The target is a bacterial transcriptional regulator.

Target sequence: MDSKMPEIARFYGIVIKLFFGDHPPPHFHAVYGEHIGLFNIDTMEMIEGDLPGRARKLVNEWATMYQSELKEMWNKQEFHNLPPLD

Starting binder: MSEEAEARFRRIRELIERGEELLEEGDYEELSEVIERLLALIYELSEEERKRFRREYWPRFSKIYRRWIEYMSQ

Predicted structure:
Amino acid sequence: MDSKMPEIARFYGIVIKLFFGDHPPPHFHAVYGEHIGLFNIDTMEMIEGDLPGRARKLVNEWATMYQSELKEMWNKQEFHNLPPLD
Amino acid sequence: MSEEAEARFRRIRELIERGEELLEEGDYEELSEVIERLLALIYELSEEERKRFRREYWPRFSKIYRRWIEYMSQ
């Protein structure tokens, strides 16, 4: 893995990224153009960000589908790609 | 606002200012530590405090945050 914050999924112009920091709750980042959202893996709420409503809805739909895998990757501190939202 | 809330915002302000300095210096390793501390503080904010953060600090924080993501993604 060459990237410190790898892309783990991409769909509808949204890029999902992980970074394994020391302090915050399990989280992931969603990037959509100039917009960013920080999401809590346990609650699936956007902790903070400015994603448009449609993008946020799509991220929530995708993240709910893959929540178990996201939690596993966070706990193991290991990256792997996940399928896109269809 | 409580003394604890004021202390949190004082720390948030200091970290944002530090993050802006680190961007100018190009010190992305230290920036990663600053970002992670900021994210942890943001997580702890109450709903009322989060409204203040969005109003007062989101423009500055989001610039730092976006630059950090771009760097870390290379």
């Amino acid at each position: 893995m060459d990237s410190k914050m790898p892309e783990i999924a991409r769909f509808y112009g949204i890029v999902i990224k992980l970074f394994f920091g020391d302090h915050p709750p399990p989280h992931f980042h969603a990037v959509y153009g100039e917009h960013i959202g920080l999401f809590n893996i346990d609650t699936m709420e956007m902790i903070e960000g400015d994603l448009p409503g449609r993008a946020r809805k799509l991220v929530n739909e995708w993240a709910t589908m893959y929540q178990s895998e996201l939690k596993e990757m966070w706990n193991k501190q290991e990256f792997h790609n996940l399928p896109p939202l269809d | 606002m409580s003394e604890e809330a004021e202390a949190r915002f004082r720390r948030i302000r200091e970290l944002i200012e530090r993050g802006e300095e680190l961007l100018e210096e190009g010190d992305y390793e230290e920036l990663s530590e600053v970002i992670e501390r900021l994210l942890a503080l943001i997580y702890e904010l109450s709903e009322e405090e989060r409204k203040r953060f969005r109003r007062e600090y989101w423009p500055r924080f989001s610039k730092i945050y976006r630059r950090w993501i771009e760097y870390m993604s290379q």

All structures and effects on binding here are computed predictions, untested by experiment.

Q: In the starting binder, Trp68 rests against target Met5 and Phe19, and Ser73 hydrogen-bonds to target Lys17. Suppose someone swaps in Trp68Met and Ser73Thr. Is that a predicted upgrade for binding?

A: No, a downgrade, so the start remains the incumbent. The variant cannot be placed reliably on the target. Losing the broad tryptophan ring may matter, but neither substitution is tested alone.

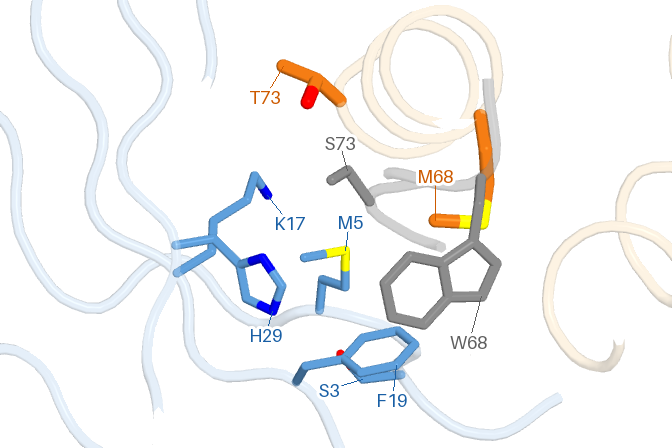
Trp68Met and Ser73Thr near target Met5, Lys17 and Phe19, with old side chains gray, new ones orange and target residues blue. The close-ups each come from a single predicted structure, whose polar contacts are dashed; a bond that most other predictions lack is treated as absent in the text.

Q: Binder Glu36 touches target Phe19 and Gly21, Phe53 meets target Glu48, and Met72 engages target Ser3 through Met5 and Phe19. Does the Glu36Met, Phe53Leu, Met72Gln variant enhance predicted binding?

A: No, it reduces it. Met36 meets target Lys4 and Phe19, but Leu53 makes no lasting contact, and Gln72 only grazes target Ser3 and Lys4. The backbone hydrogen bonds lost at position 72 are a plausible cost.

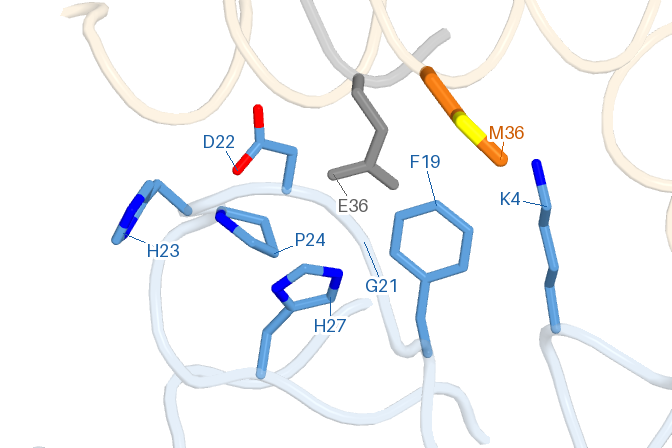
Glu36Met near target Lys4, Phe19 and Gly21.

Q: Binder Leu39 touches target Leu38, Arg50 bonds to the target's Ile47 backbone and Glu48, and Met72 lies against target Met5. Up, down or flat: how do Leu39Ser, Arg50Lys and Met72Arg affect predicted binding?

A: Down. No dependable arrangement emerges, perhaps because three separate footholds change at once.

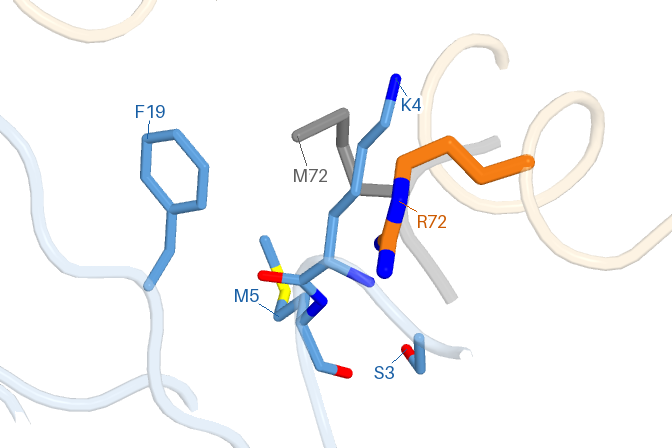
Met72Arg, overlaid on the earlier design's pose, near target Lys4, Met5 and Phe19.

Q: Binder Phe9, in the first helix, has no stable target contact. In the model, does Phe9Leu tighten or loosen the complex?

A: It tightens the modelled complex and becomes the incumbent. Leu9 also stays off the target, so contacts do not explain the gain.

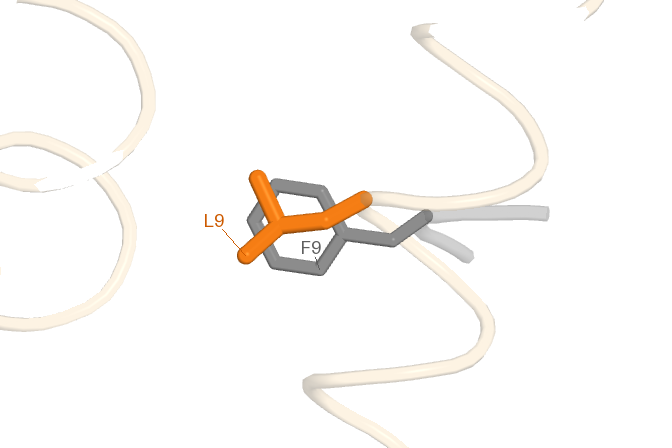
Phe9Leu, with no target residue close enough to draw.

Q: Binder Leu39 meets target Leu38, while Arg50 bonds to target Ile47 and Glu48. Pick the word for predicted binding with Leu39Met and Arg50Met: stronger or weaker?

A: Much weaker, with no trustworthy placement. Methionine cannot reproduce arginine's salt bridge or donate its hydrogen bond, a likely cost, though Met39 may share the blame.

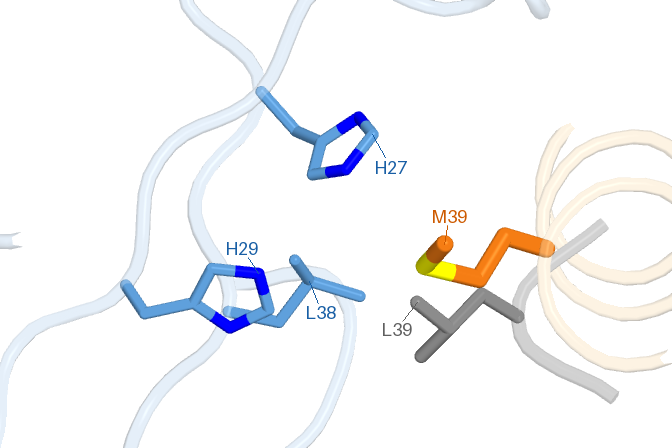
Leu39Met near target His27, His29 and Leu38.

Q: Binder Tyr43, in the second helix, touches target Pro25 and Ile47. Is predicted binding worse or better with Tyr43Phe?

A: Better, and it is kept. Phe43 retains both contacts and adds target His23, His27 and Leu38. Without a hydroxyl to accommodate, the ring probably settles further into this partly nonpolar patch.

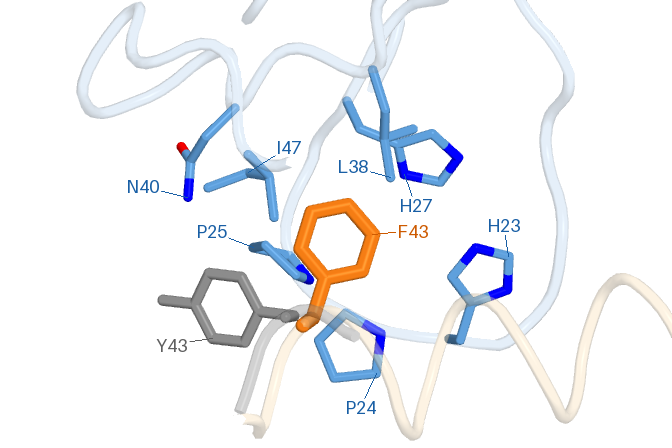
Tyr43Phe among target Pro25, His27, Leu38 and Ile47.

Q: Binder Phe43 fills that patch, and Arg66 forms a salt bridge with target Glu34. Would swapping in Phe43Tyr and Arg66Phe be a predicted upgrade?

A: No, a large downgrade. Tyr43 reaches only target Pro24 and Pro25, and Phe66 touches target Glu34 and Ile36 without a charge pair. Restoring the hydroxyl probably undoes the previous gain; Phe66's share is unclear.

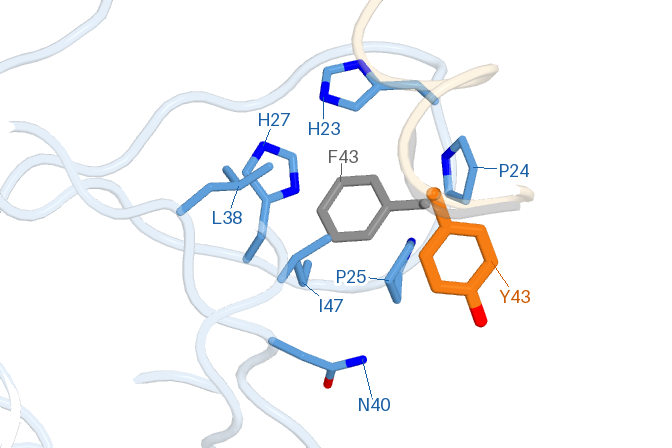
Phe43Tyr near target Pro24, Pro25 and Leu38.

Q: Binder Glu29 grazes target Lys4, while Glu36 touches target Phe19 and His23 and hydrogen-bonds to the target's Asp22 backbone. Do Glu29Leu and Glu36Arg enhance predicted binding?

A: No, they reduce it sharply. Leu29 finds no regular partner, Arg36 keeps the packing without the hydrogen bond, and binder Met72 loses some contacts. Removing two acids near target Lys4 and His23 may be unfavorable.

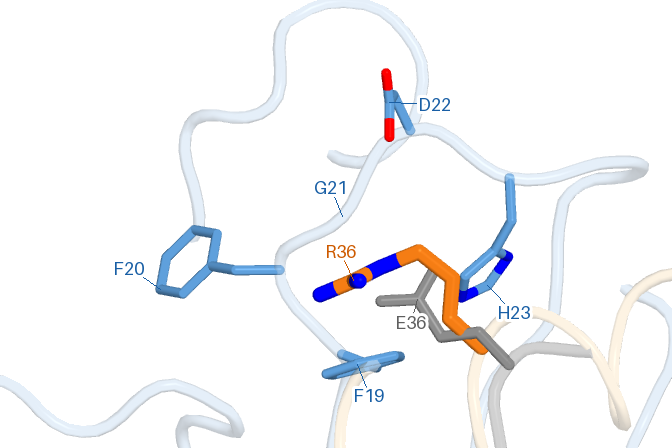
Glu36Arg near target Phe19, Asp22 and His23.

Q: In the binder's third helix, Ser62 brushes target Ile36, and Arg66 pairs with target Glu34. Up, down or flat: where do Ser62Lys and Arg66Met send predicted binding?

A: Up, and both carry forward. Lys62 forms a salt bridge with target Asp50 and a hydrogen bond to the target's Glu34 backbone. Met66 preserves packing against target Glu34 and Ile36. Lysine's longer reach plausibly repays the salt bridge given up.

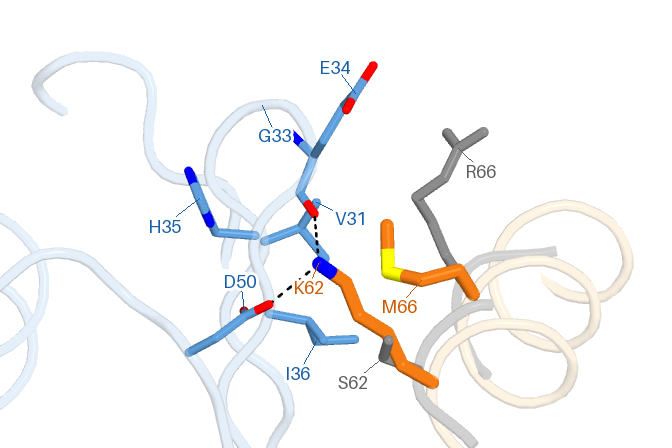
Ser62Lys and Arg66Met near target Glu34, Ile36 and Asp50.

Q: Binder Met72 lies against target Lys4, Met5 and Phe19, and its backbone bonds to target Ser3 through Met5. Does Met72Ala tighten or loosen the modelled complex?

A: Neither; it is about the same, and the incumbent keeps Met72. Ala72 packs only against target Met5 but retains the backbone hydrogen bonds, suggesting that these matter more than side-chain bulk.

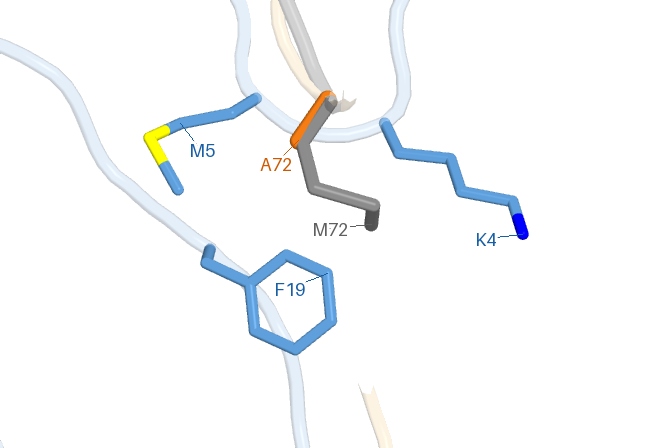
Met72Ala near target Lys4, Met5 and Phe19.

Q: Binder Ile42 touches target Glu48, and Met66 touches target Glu34 and Ile36. With Ile42Tyr and Met66Lys, is predicted binding stronger or weaker?

A: Far weaker. Tyr42 hydrogen-bonds to target Ile47 and Glu48, and Lys66 to the target's Gly33 backbone, but binder Arg50 loses its hold on the first two. Tyrosine may displace the arginine, so that new bonds come at the expense of old ones.

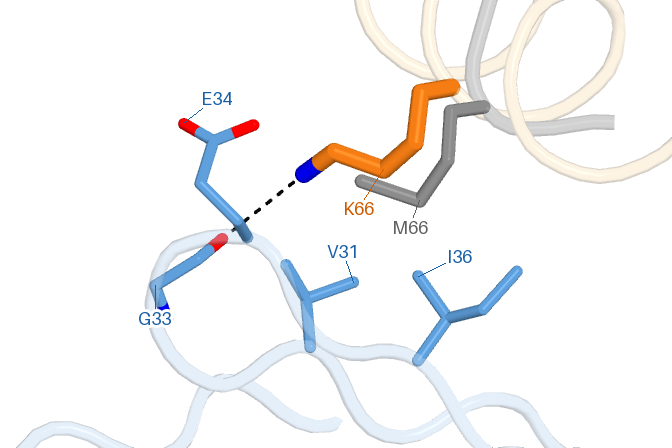
Met66Lys near target Gly33, Glu34 and Ile36.

Q: Binder Ile42 sits against target Glu48, while Tyr71 has no consistent contact. Is predicted binding worse or better with Ile42Leu and Tyr71Trp?

A: Better, giving a new incumbent. Leu42 still meets target Glu48, and Trp71 skims target Lys4. Binder Arg50 trades its salt bridge for packing against target Ile47. These shifts do not clearly explain the gain.

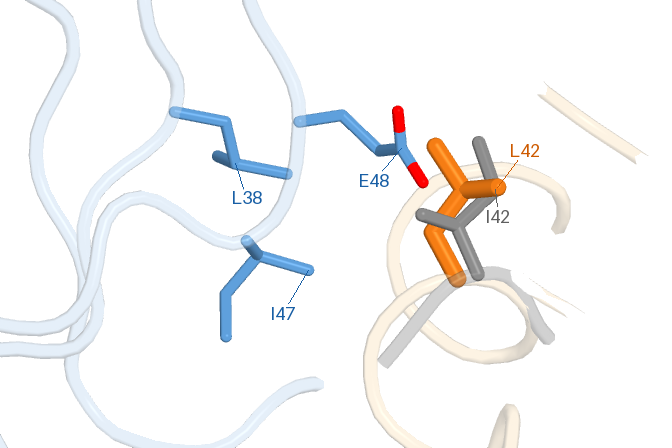
Ile42Leu near target Leu38, Ile47 and Glu48.

Q: Binder Glu36 touches target Phe19, Phe43 covers the patch around target Leu38, and Lys62 pairs with target Asp50. Suppose Glu36Lys, Phe43Leu and Lys62Leu go in. Is that a predicted upgrade?

A: No, a steep downgrade, leaving the binder's placement uncertain. A reversed charge, a missing ring and a forfeited salt bridge could each contribute.

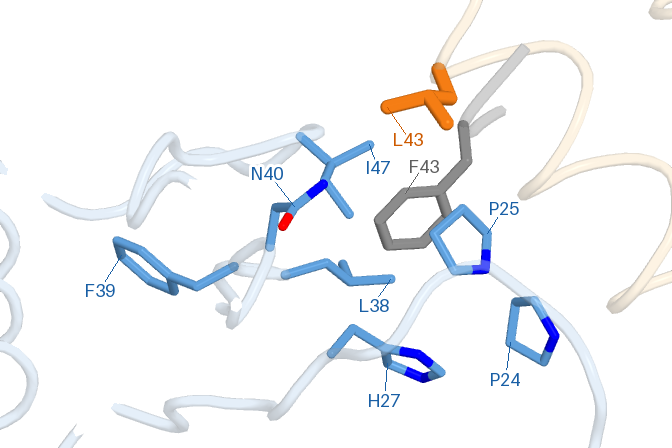
Phe43Leu near target Pro25, His27 and Leu38.

Q: Binder Glu36 rests on target Phe19, and Ala40 lightly touches target His23 and Pro24. Do Glu36Asp and Ala40Pro enhance predicted binding?

A: No, they reduce it. The shorter Asp36 hardly reaches target Phe19. Pro40 meets target Pro24, but binder Leu39 and Leu42 lose their packing, possibly because proline distorts the second helix.

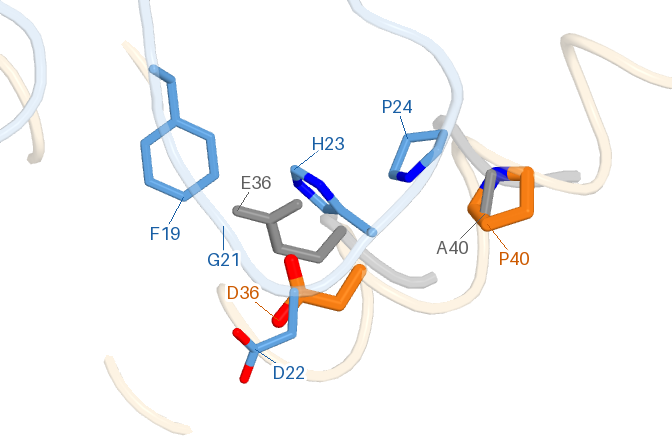
Glu36Asp and Ala40Pro near target Phe19, His23 and Pro24.

Q: Binder Glu36 meets target Phe19, and Ile69 contacts target Met5, Lys17, His29 and Ile36. Up, down or flat: how do Glu36Phe and Ile69Leu affect predicted binding?

A: Far down. Phe36 still meets target Phe19, Leu69 keeps only target Met5, and binder Phe43 loses target Leu38. The altered shapes may shift how the helices sit, though neither substitution is isolated.

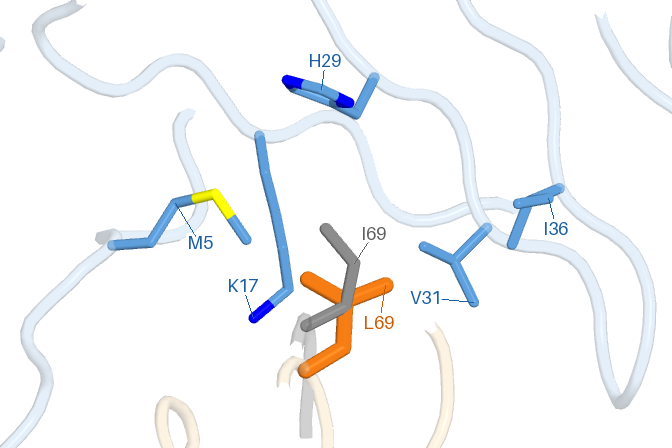
Ile69Leu near target Met5, Lys17, His29 and Ile36.

Q: Binder Leu39 touches target Leu38, while Ile69 and Met72 both pack around target Met5. In the model, do Leu39Ile, Ile69Val and Met72Ala tighten or loosen the complex?

A: They tighten the modelled complex, and all are kept. Ile39 adds target His27, Ala72 holds the backbone bonds, and binder Trp68 gains target His29. Val69 touches only target Met5, as Leu69 did, so that narrowing alone probably does not explain the previous result. Smaller side chains may let their neighbors settle closer.

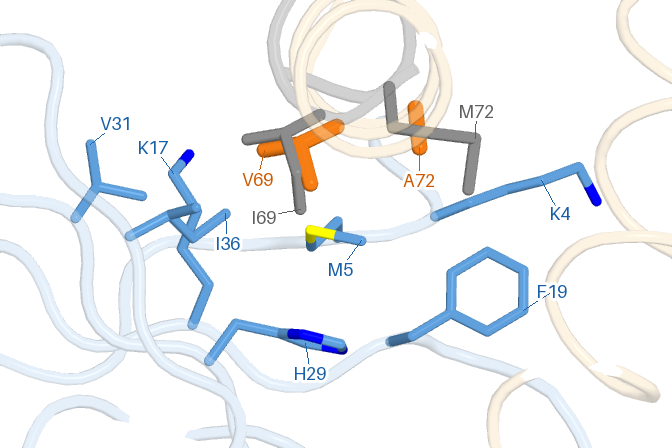
Ile69Val and Met72Ala near target Met5, Phe19 and His29.

Q: Binder Leu42 meets target Glu48, Phe43 spans target Pro25, His27, Leu38, Asn40 and Ile47, and Trp71 rests on target Lys4. Pick the word for predicted binding with Leu42Met, Phe43Lys and Trp71Tyr: stronger or weaker?

A: Much weaker. Met42 keeps its contact, but Tyr71 only brushes target Lys4, and Lys43 retains just target Pro25. A flexible, charged chain is probably a poor replacement for the nonpolar ring.

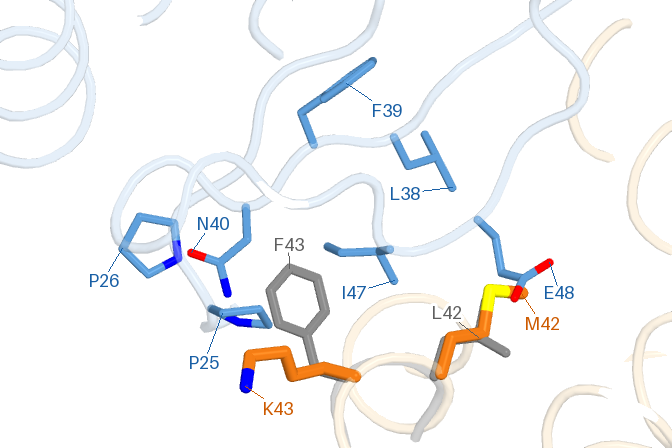
Leu42Met and Phe43Lys near target Pro25, Ile47 and Glu48.

Q: Binder Arg54 grazes target Glu48, while Tyr65 hydrogen-bonds to target His29 and packs against it and target Ile36. Is predicted binding worse or better with Arg54Ile and Tyr65Arg?

A: Far worse. Ile54 has no persistent contact. Arg65 keeps target Ile36 and pairs with target Glu48 but abandons target His29. The salt bridge seemingly cannot make up for tyrosine's ring and hydroxyl, though Ile54 may contribute too.

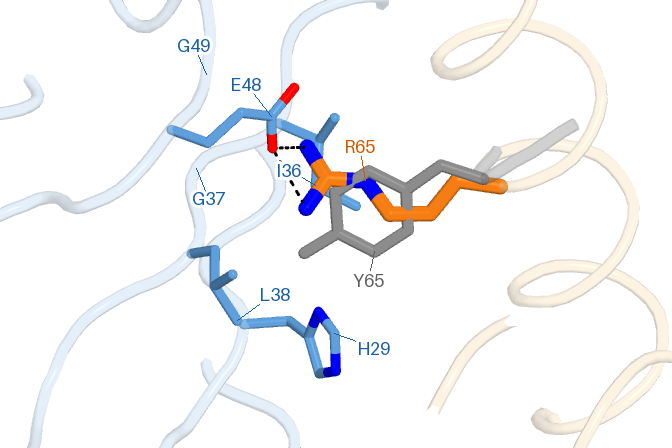
Tyr65Arg near target His29, Ile36 and Glu48.

Q: Binder Ala72 touches target Met5 and Phe19 and bonds through its backbone to target Ser3, Lys4 and Met5. Would swapping in Ala72Glu be a predicted upgrade?

A: No, a downgrade. Glu72 hydrogen-bonds to target Ser3 and Lys4, but the backbone pairing and the contacts with target Met5 and Phe19 disappear. A charged group probably suits this nonpolar spot less than alanine or methionine does.

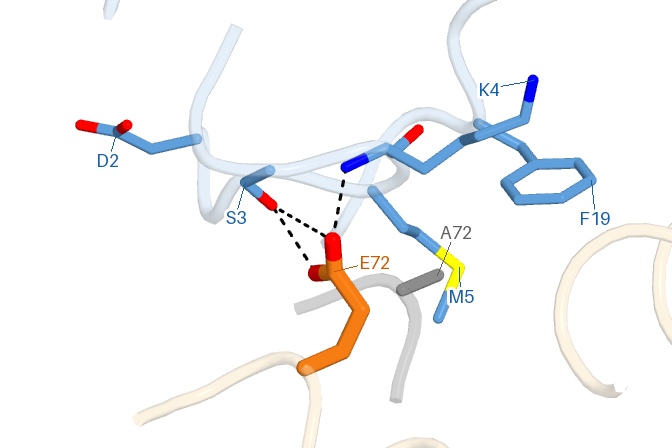
Ala72Glu near target Ser3, Lys4, Met5 and Phe19.

The best design overall carries Phe9Leu, Leu39Ile, Ile42Leu, Tyr43Phe, Ser62Lys, Arg66Met, Ile69Val, Tyr71Trp and Met72Ala. It is predicted to bind far better than the start, with a confidently modelled interface.

Final binder: MSEEAEARLRRIRELIERGEELLEEGDYEELSEVIERLIALLFELSEEERKRFRREYWPRFKKIYMRWVEWASQ

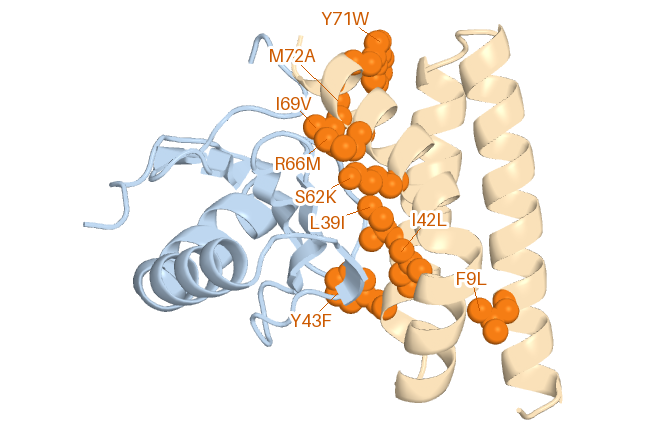
The final complex, with the target pale blue, the binder pale orange and side chains that differ from the start as orange spheres.

On the binder's second helix, the predictions favor phenylalanine at 43 against target Pro25, His27, Leu38 and Ile47, supported by branched nonpolar residues at 39 and 42. Glutamate stays at 36, beside target Phe19 and His23, although its unsuccessful replacements all come with other substitutions.

On the third helix, they favor Arg50 bonding to the target's Ile47 backbone, Lys62 pairing with target Asp50, and Tyr65 bonding to target His29. Binder Trp58 and Met66 cover target Ile36, while Trp68 and Val69 cover target Met5. Position 72 suits a nonpolar residue that preserves backbone pairing with target Lys4 and Met5.

The predictions argue most directly against a hydroxyl on the ring at 43 and an acid at 72. Combined substitutions also caution against lysine at 43, proline at 40, tyrosine at 42, and replacing Arg50 or Tyr65.